Side-chain requirements of a minibinder against a MarR family regulator

The target was a DNA-binding transcriptional regulator of the MarR family from Micrococcales, possibly represented here by a single domain. Its binding site was largely helical and combined nonpolar patches with many charged side chains and several loop residues.

Target sequence: MADARGERLLQAVARLHRWATRHAELEVSPAQARLLALMGEVGPARVGDLAEADHCSQPTMTAQVQRLEARGWAEREPDPTDGRASLVRLTPAGSTVLRRARKARAAVVSPLLADLTPHEQQVIDEAVTILTRLVERDAKA

Starting binder sequence: EPPPPGKPSEEIFINFLYFWLERNGLRPDELDREATEAFFREWEEFRKLLNRIGIGGLAYEAAARQ

Predicted structure:
Amino acid sequence: MADARGERLLQAVARLHRWATRHAELEVSPAQARLLALMGEVGPARVGDLAEADHCSQPTMTAQVQRLEARGWAEREPDPTDGRASLVRLTPAGSTVLRRARKARAAVVSPLLADLTPHEQQVIDEAVTILTRLVERDAKA
Amino acid sequence: EPPPPGKPSEEIFINFLYFWLERNGLRPDELDREATEAFFREWEEFRKLLNRIGIGGLAYEAAARQ
Repeated sequence: MADARGERLLQAVARLHRWATRHAELEVSPAQARLLALMGEVGPARVGDLAEADHCSQPTMTAQVQRLEARGWAEREPDPTDGRASLVRLTPAGSTVLRRARKARAAVVSPLLADLTPHEQQVIDEAVTILTRLVERDAKA
Repeated sequence: EPPPPGKPSEEIFINFLYFWLERNGLRPDELDREATEAFFREWEEFRKLLNRIGIGGLAYEAAARQ
């Protein structure tokens, strides 16, 4: 019966992701990795919008962005649609750190997947394809 | 190579789920039907927010090329 499938799917996804996050040797904190991923996803954005998306106060987000800027991973530029505002974006170095964080998580999961049978690997590949489609469906115009 | 606005990746969905659970003090196995419904309601609002932010970013990128 499919009535509990949604809950079970979310539970499994959450467990796997928490496991991978705890076992990955990340160069950055999980919160920094999340912020880098968010910035990569949305592109240039105001600090207030990032704070709203990250469910934190604007002073907290400002401090986090400043730490990324100090490392050369983020930079500010004027918003051409409103010269009084500034936008924050990833630098090439910030994008590289984000890519490394993604690889670090994959590195702890990939050996587990390699131990599966060829059939099980195919099932996982199909599940990934379906999950990707499910989370993207409403974004298509 | 940023992704198009309004098209959240599976990574963003998974990150949202991870931190939503943290914010609500829930373990994964405490995702019952009620929690799952609340999660998807908040995920929908989050997607709308990402769309708005990404649309703003896209307009900036186009203007900067002028």

The 66-residue binder comprised a proline-rich leading segment and two helices joined by a loop. The site it covered included target Leu10 and Ala14, the stretch from Glu41 to His55, the loop around Pro80, and Arg102. All structures and binding effects described here were computed, and experiments would be needed to confirm them. Each candidate was made from, and compared with, the best design up to that point, termed the working design.

(1) Glu61Lys reversed the charge of a residue in the binder's second helix that only grazed target Pro44. Relative to the working design, the edit seemed to leave predicted complex formation unaffected, and it was not retained. Lys61 rested against Pro44, while binder Arg47 shifted its packing from target Asp138 to Arg137. Charge probably mattered little beside an uncharged proline.

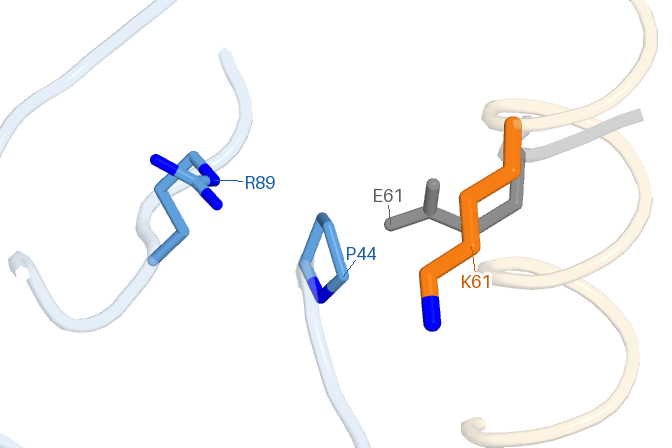
Glu61Lys is shown with target Pro44 and Arg89, with the old side chain in gray, the new one in orange and target residues in blue. These views use one predicted model apiece and draw its polar contacts as dashes; a bond that most other predictions lack is treated as absent in the text.

(2) Ser9Tyr enlarged a residue just before the binder's first helix that made backbone and side-chain hydrogen bonds to target Glu41. This candidate was predicted to underperform the working design in binding and was set aside. Its placement on the target was too uncertain to assign contacts. An aromatic ring may have been too bulky where serine approached the target so closely.

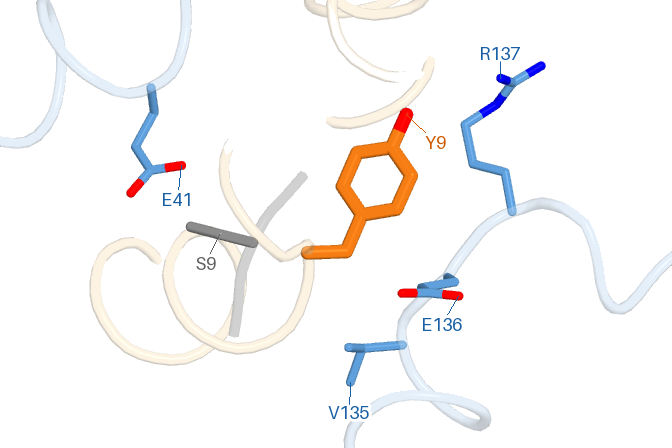
Ser9Tyr is shown with target Glu41, Val135, Glu136 and Arg137.

(3) Arg23Thr shortened a residue late in the binder's first helix that lay against target His55. Computed binding was lower, and arginine was kept. No reliable model of the complex emerged. Threonine has less reach than arginine and, being β-branched, suits helices less well, so either property could have contributed.

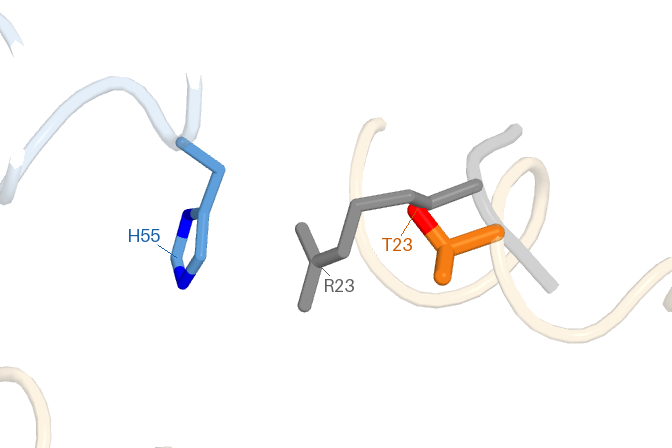
Arg23Thr is shown with target His55.

(4) Pro8Lys/Ile53Met altered a binder loop proline that brushed target Glu41, Val135 and Glu136, and a second-helix isoleucine seated on target Val42 and Asp49. The pair appeared to leave modelled complex formation essentially unchanged and was not adopted. Met53 kept both partners and added target Leu50, whereas Lys8 met the like-charged target Arg102, and binder Ser9 lost its hydrogen bonds to Glu41. Gains and losses may have cancelled, or none may have mattered much.

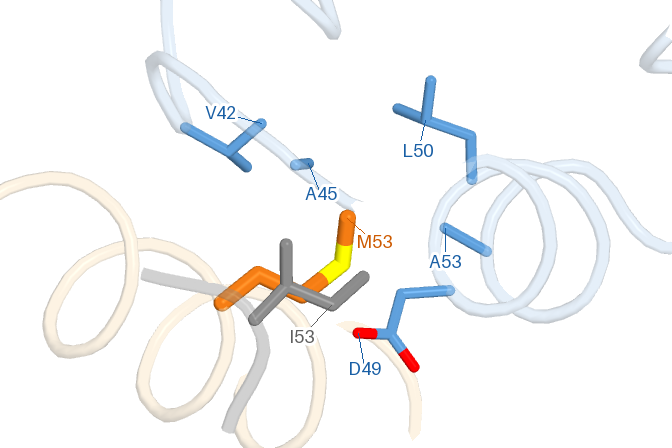
Ile53Met is shown with target Val42, Ala45, Asp49, Leu50 and Ala53.

(5) Gly57Arg added a long side chain to the binder's second helix, where glycine scarcely reached target Pro44. The binder carrying it outperformed the working design in predicted binding and took its place. Arg57 hydrogen-bonded to the backbone of target Val42 and lay along Gly43 and Pro44, while binder Pro2 also met Gly43. Arginine probably suited this loop because it could both cover the surface and donate a hydrogen bond to an exposed carbonyl.

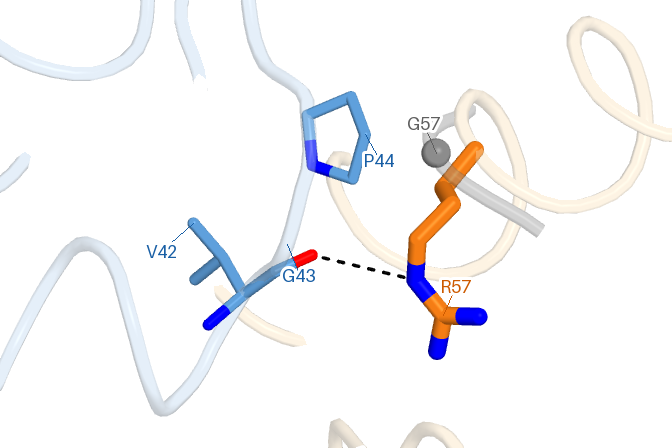
Gly57Arg is shown with target Val42, Gly43 and Pro44.

(6) Leu26Trp enlarged a residue in the binder's connecting loop that had no persistent contact with the target. Predicted binding was lower, and the edit was dropped. Trp26 likewise found no partner, and binder Phe13 lost its contact with target Leu10. The effect was presumably indirect, with the large indole disturbing the arrangement of the binder's own side chains.

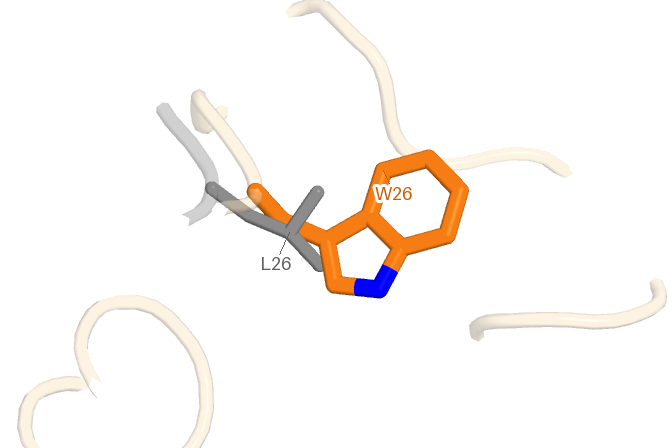
Leu26Trp is shown with no target residue near enough to be drawn.

(7) Arg52Met removed the charge from a second-helix binder residue that formed salt bridges with target Asp49 and Glu52. The edit was predicted to strongly disfavor complex formation, so Arg52 remained. The candidate could not be placed on the target with confidence. Methionine preserves much of arginine's length but cannot pair with carboxylates, which suggested that this acidic patch called for a positive charge.

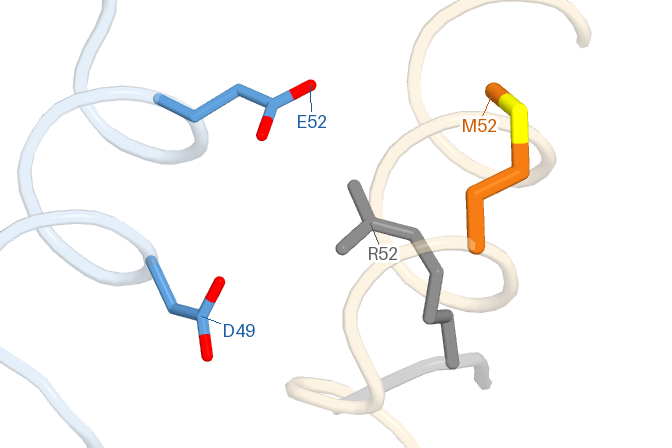
Arg52Met is shown with target Asp49 and Glu52, with the variant superimposed on the earlier design's pose.

(8) Arg57Leu put a branched hydrocarbon in place of the binder arginine that engaged target Val42, Gly43 and Pro44. This candidate fell far below the working design in computed binding and was discarded. Leu57 made no lasting target contact, and binder Pro2 and Pro3 parted from target Gly43 and Glu41, although some packing appeared elsewhere. Leucine's side chain cannot supply the hydrogen bond, but glycine had also lacked it, so a shift in the binder's seating may have added to the penalty.

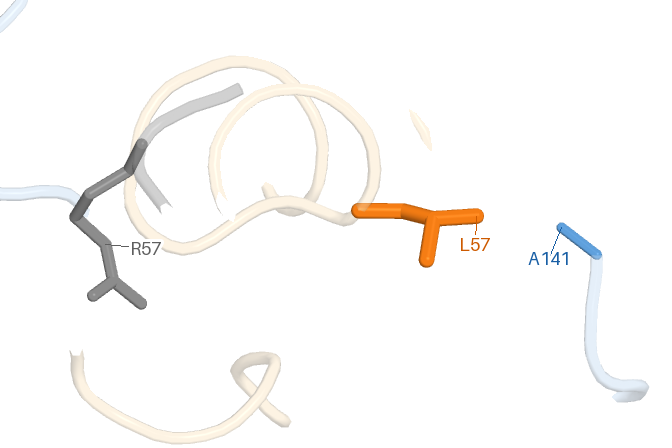
Arg57Leu is shown with target Ala141, with the earlier binder superimposed on the new pose.

(9) Leu17Phe/Phe39Tyr changed one residue in each binder helix; both had touched target Leu10, and Leu17 also met target Ala14. Modelled binding was lower, and neither edit was kept. Phe17 preserved both contacts, whereas Tyr39 no longer engaged the target consistently. A hydroxyl may have been poorly suited to this nonpolar patch, although its effect could not be separated from that of the added bulk at position 17.

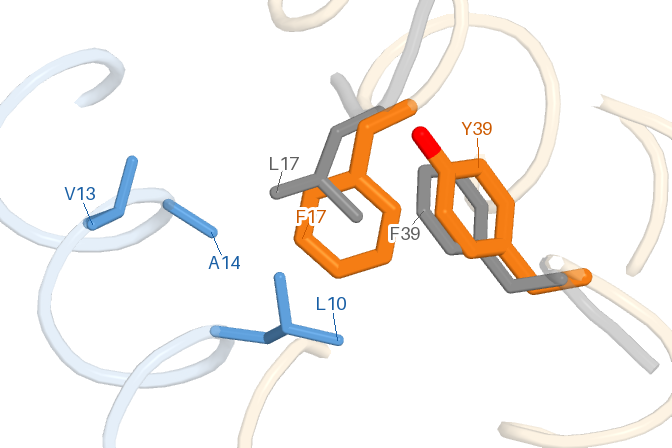
Leu17Phe/Phe39Tyr is shown with target Leu10, Val13 and Ala14.

(10) Pro8Phe placed an aromatic ring in the binder's leading segment, where proline lightly touched target Glu41 and Val135. Predicted complex formation seemed unaffected, and the working design stood. Phe8 also merely skimmed the surface, and binder Glu10 lost a hydrogen bond to target Thr132. Together with the earlier lysine variant, this suggested a tolerant, peripheral position.

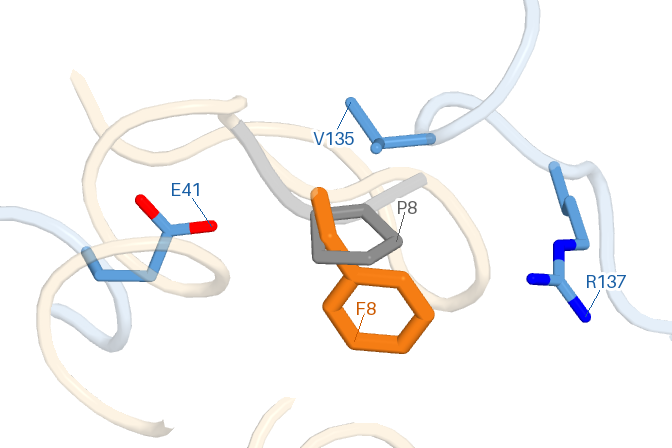
Pro8Phe is shown with target Glu41, Val135 and Arg137.

(11) Gly56Lys introduced a positive charge at a position in the binder's second helix that had no regular target partner. The candidate was predicted to bind better than the working design and replaced it. Lys56 formed a salt bridge with target Asp49, and binder Tyr60 gained contact with target Thr81. One helical turn from binder Arg52, the lysine probably complemented the same acidic patch, and replacing glycine may also have steadied the helix.

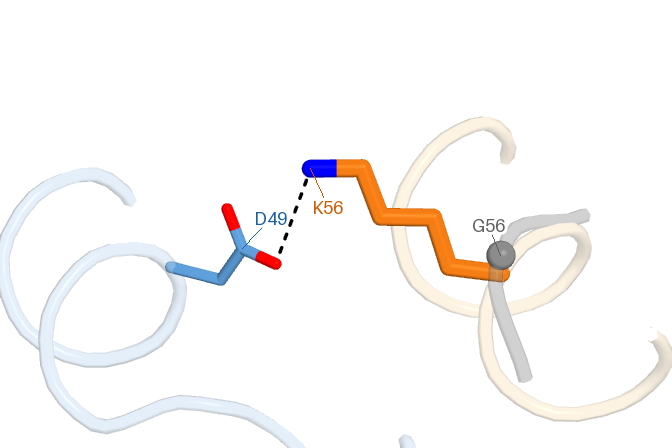
Gly56Lys is shown with target Asp49.

(12) Glu11Asp shortened a first-helix binder residue that touched target Ala37 and formed a salt bridge with target Arg102. Computed binding held steady, and glutamate was retained. Asp11 kept the salt bridge but no longer reached Ala37, and binder Arg33 lost its pairing with target Glu7. Charge therefore seemed more important than length at position 11.

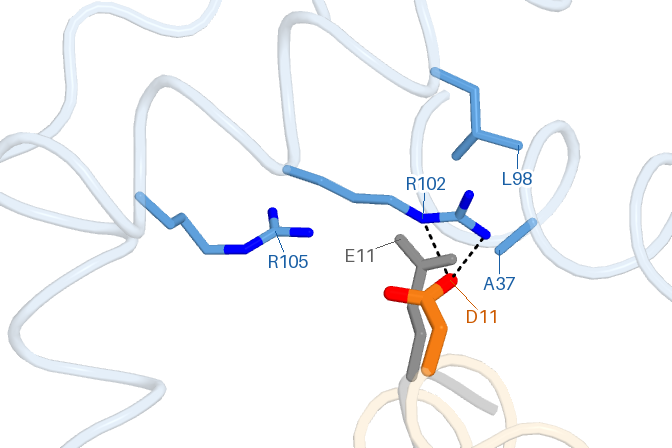
Glu11Asp is shown with target Ala37, Leu98, Arg102 and Arg105.

(13) Leu17Lys put a charge in the binder's first helix where leucine rested on target Ala14. In the predictions, the edit greatly disfavored complex formation, and it was rejected. No dependable bound arrangement was obtained. A likely cause was the cost of stripping water from an ammonium group beside the nonpolar target Leu10 and Ala14.

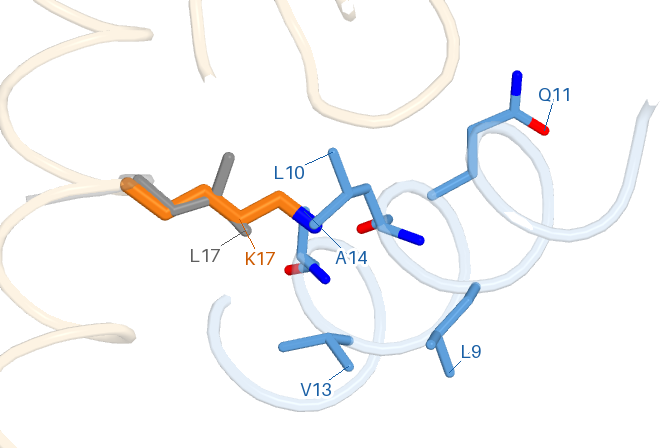
Leu17Lys is shown with target Leu9, Leu10, Gln11, Val13 and Ala14, with the variant superimposed on the earlier design's pose.

(14) Pro2Lys/Asp29Thr changed two binder loop residues, a proline lying against target Val42 and Gly43 and an aspartate grazing target Gln11 and Arg15. The candidate underperformed the working design in modelled binding and was not carried forward. Both new residues made only glancing contacts, binder Pro3 left target Glu41, and binder Arg33 lost its salt bridge with target Glu7. Removing proline may have loosened the leading segment, but neither edit was examined alone.

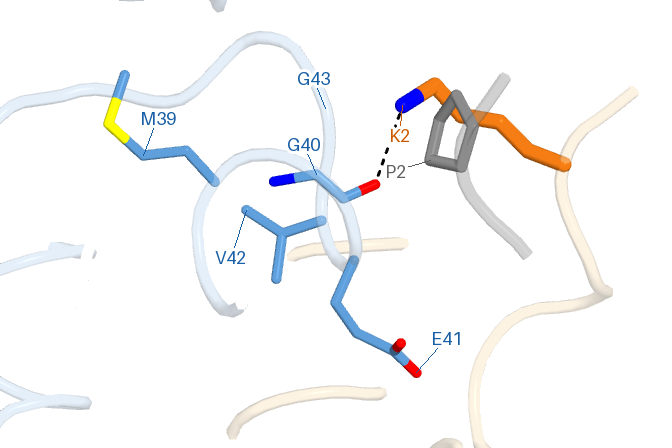
Pro2Lys is shown with target Met39, Gly40, Glu41, Val42 and Gly43.

(15) Tyr18Ala/Phe46Tyr removed a ring in the binder's first helix that lay against target His17 and Arg18, and added a hydroxyl to one in the second helix that touched target Ala53. Predicted binding was higher, and this became the working design. Ala18 only brushed His17, while Tyr46 hydrogen-bonded to the Ala53 backbone and contacted Ala53 and target His55. Among other shifts, binder Phe16 gained contact with His55 as binder Arg23 lost it. The new hydrogen bond was a plausible contributor, as was resettling around the smaller alanine, but neither edit could be credited separately.

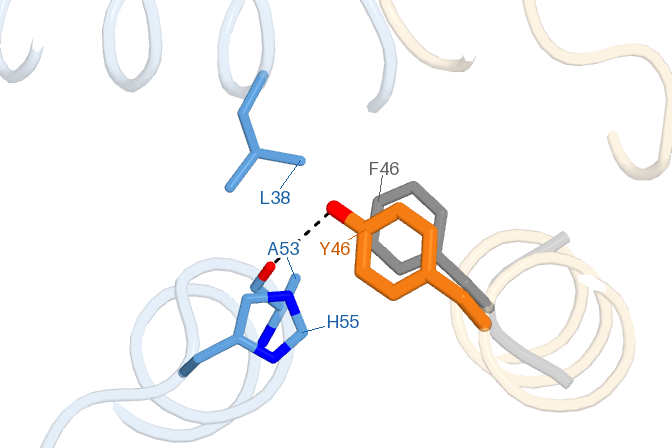
Phe46Tyr is shown with target Leu38, Ala53 and His55.

(16) Asn15Gln lengthened an amide side chain in the binder's first helix that leaned on target Arg34. The edit seemed to make little difference to computed complex formation and was not retained. Gln15 added a hydrogen bond to the Arg34 backbone, while packing was lost between binder Glu11 and target Ala37 and between binder Lys56 and target Asp49. These losses, or glutamine's greater flexibility, may have offset the new bond.

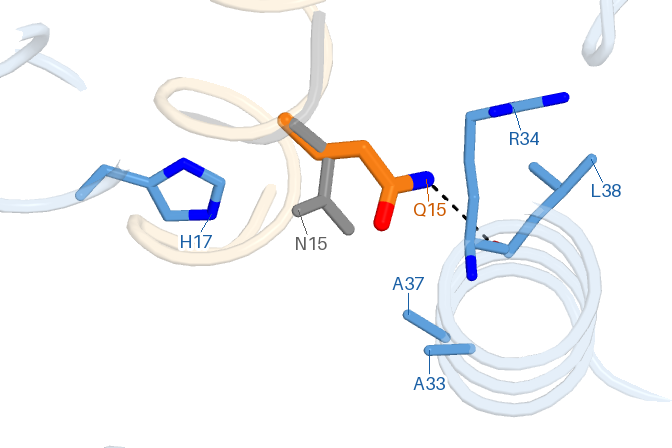
Asn15Gln is shown with target His17, Ala33, Arg34, Ala37 and Leu38.

The best design overall was candidate 15, which carried Tyr18Ala/Phe46Tyr/Gly56Lys/Gly57Arg. It ranked far above the starting binder in predicted binding, and its interface was modelled with confidence.

Final binder sequence: EPPPPGKPSEEIFINFLAFWLERNGLRPDELDREATEAFFREWEEYRKLLNRIGIKRLAYEAAARQ

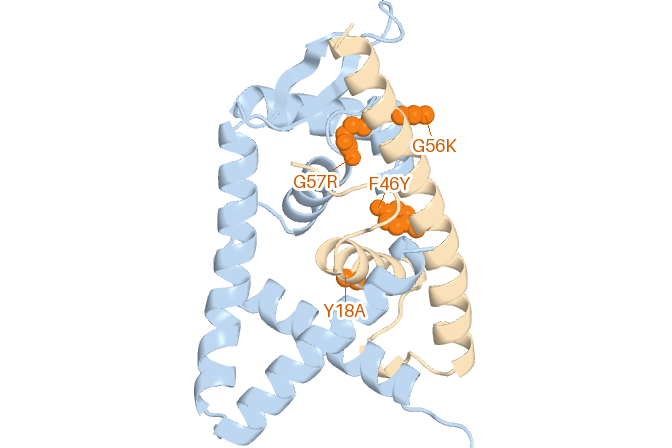
The whole final complex is shown with the target in pale blue, the binder in pale orange and the side chains that differ from the start as orange spheres.

Taken together, the predictions favored long, basic side chains along the binder's second helix: Arg52 and Lys56 near the acidic patch of target Asp49 and Glu52, and Arg57 at the backbone of target Val42. Arg52 was not among the final modelled contacts, but its earlier replacement had been very costly. A nonpolar region around target Leu10 and Ala14 was best served by hydrophobic residues, supplied by binder Phe13, Leu17, Leu31, Phe39 and Phe40. Tyrosine at binder position 46 was favored in combination with alanine at 18, as was a small serine at 9 beside target Glu41. Either acid served at binder position 11 opposite target Arg102, and binder positions 8, 15, 53 and 61 tolerated the alternatives tried.

The predictions argued most strongly against a positive charge at binder position 17 and against nonpolar replacements for Arg52 or Arg57. They also disfavored large aromatic residues at binder positions 9 and 26, threonine at 23, and the pairs Leu17Phe/Phe39Tyr and Pro2Lys/Asp29Thr. The favored binder thus kept its hydrophobic patch intact and extended polar side chains toward the target's carboxylates and exposed backbone.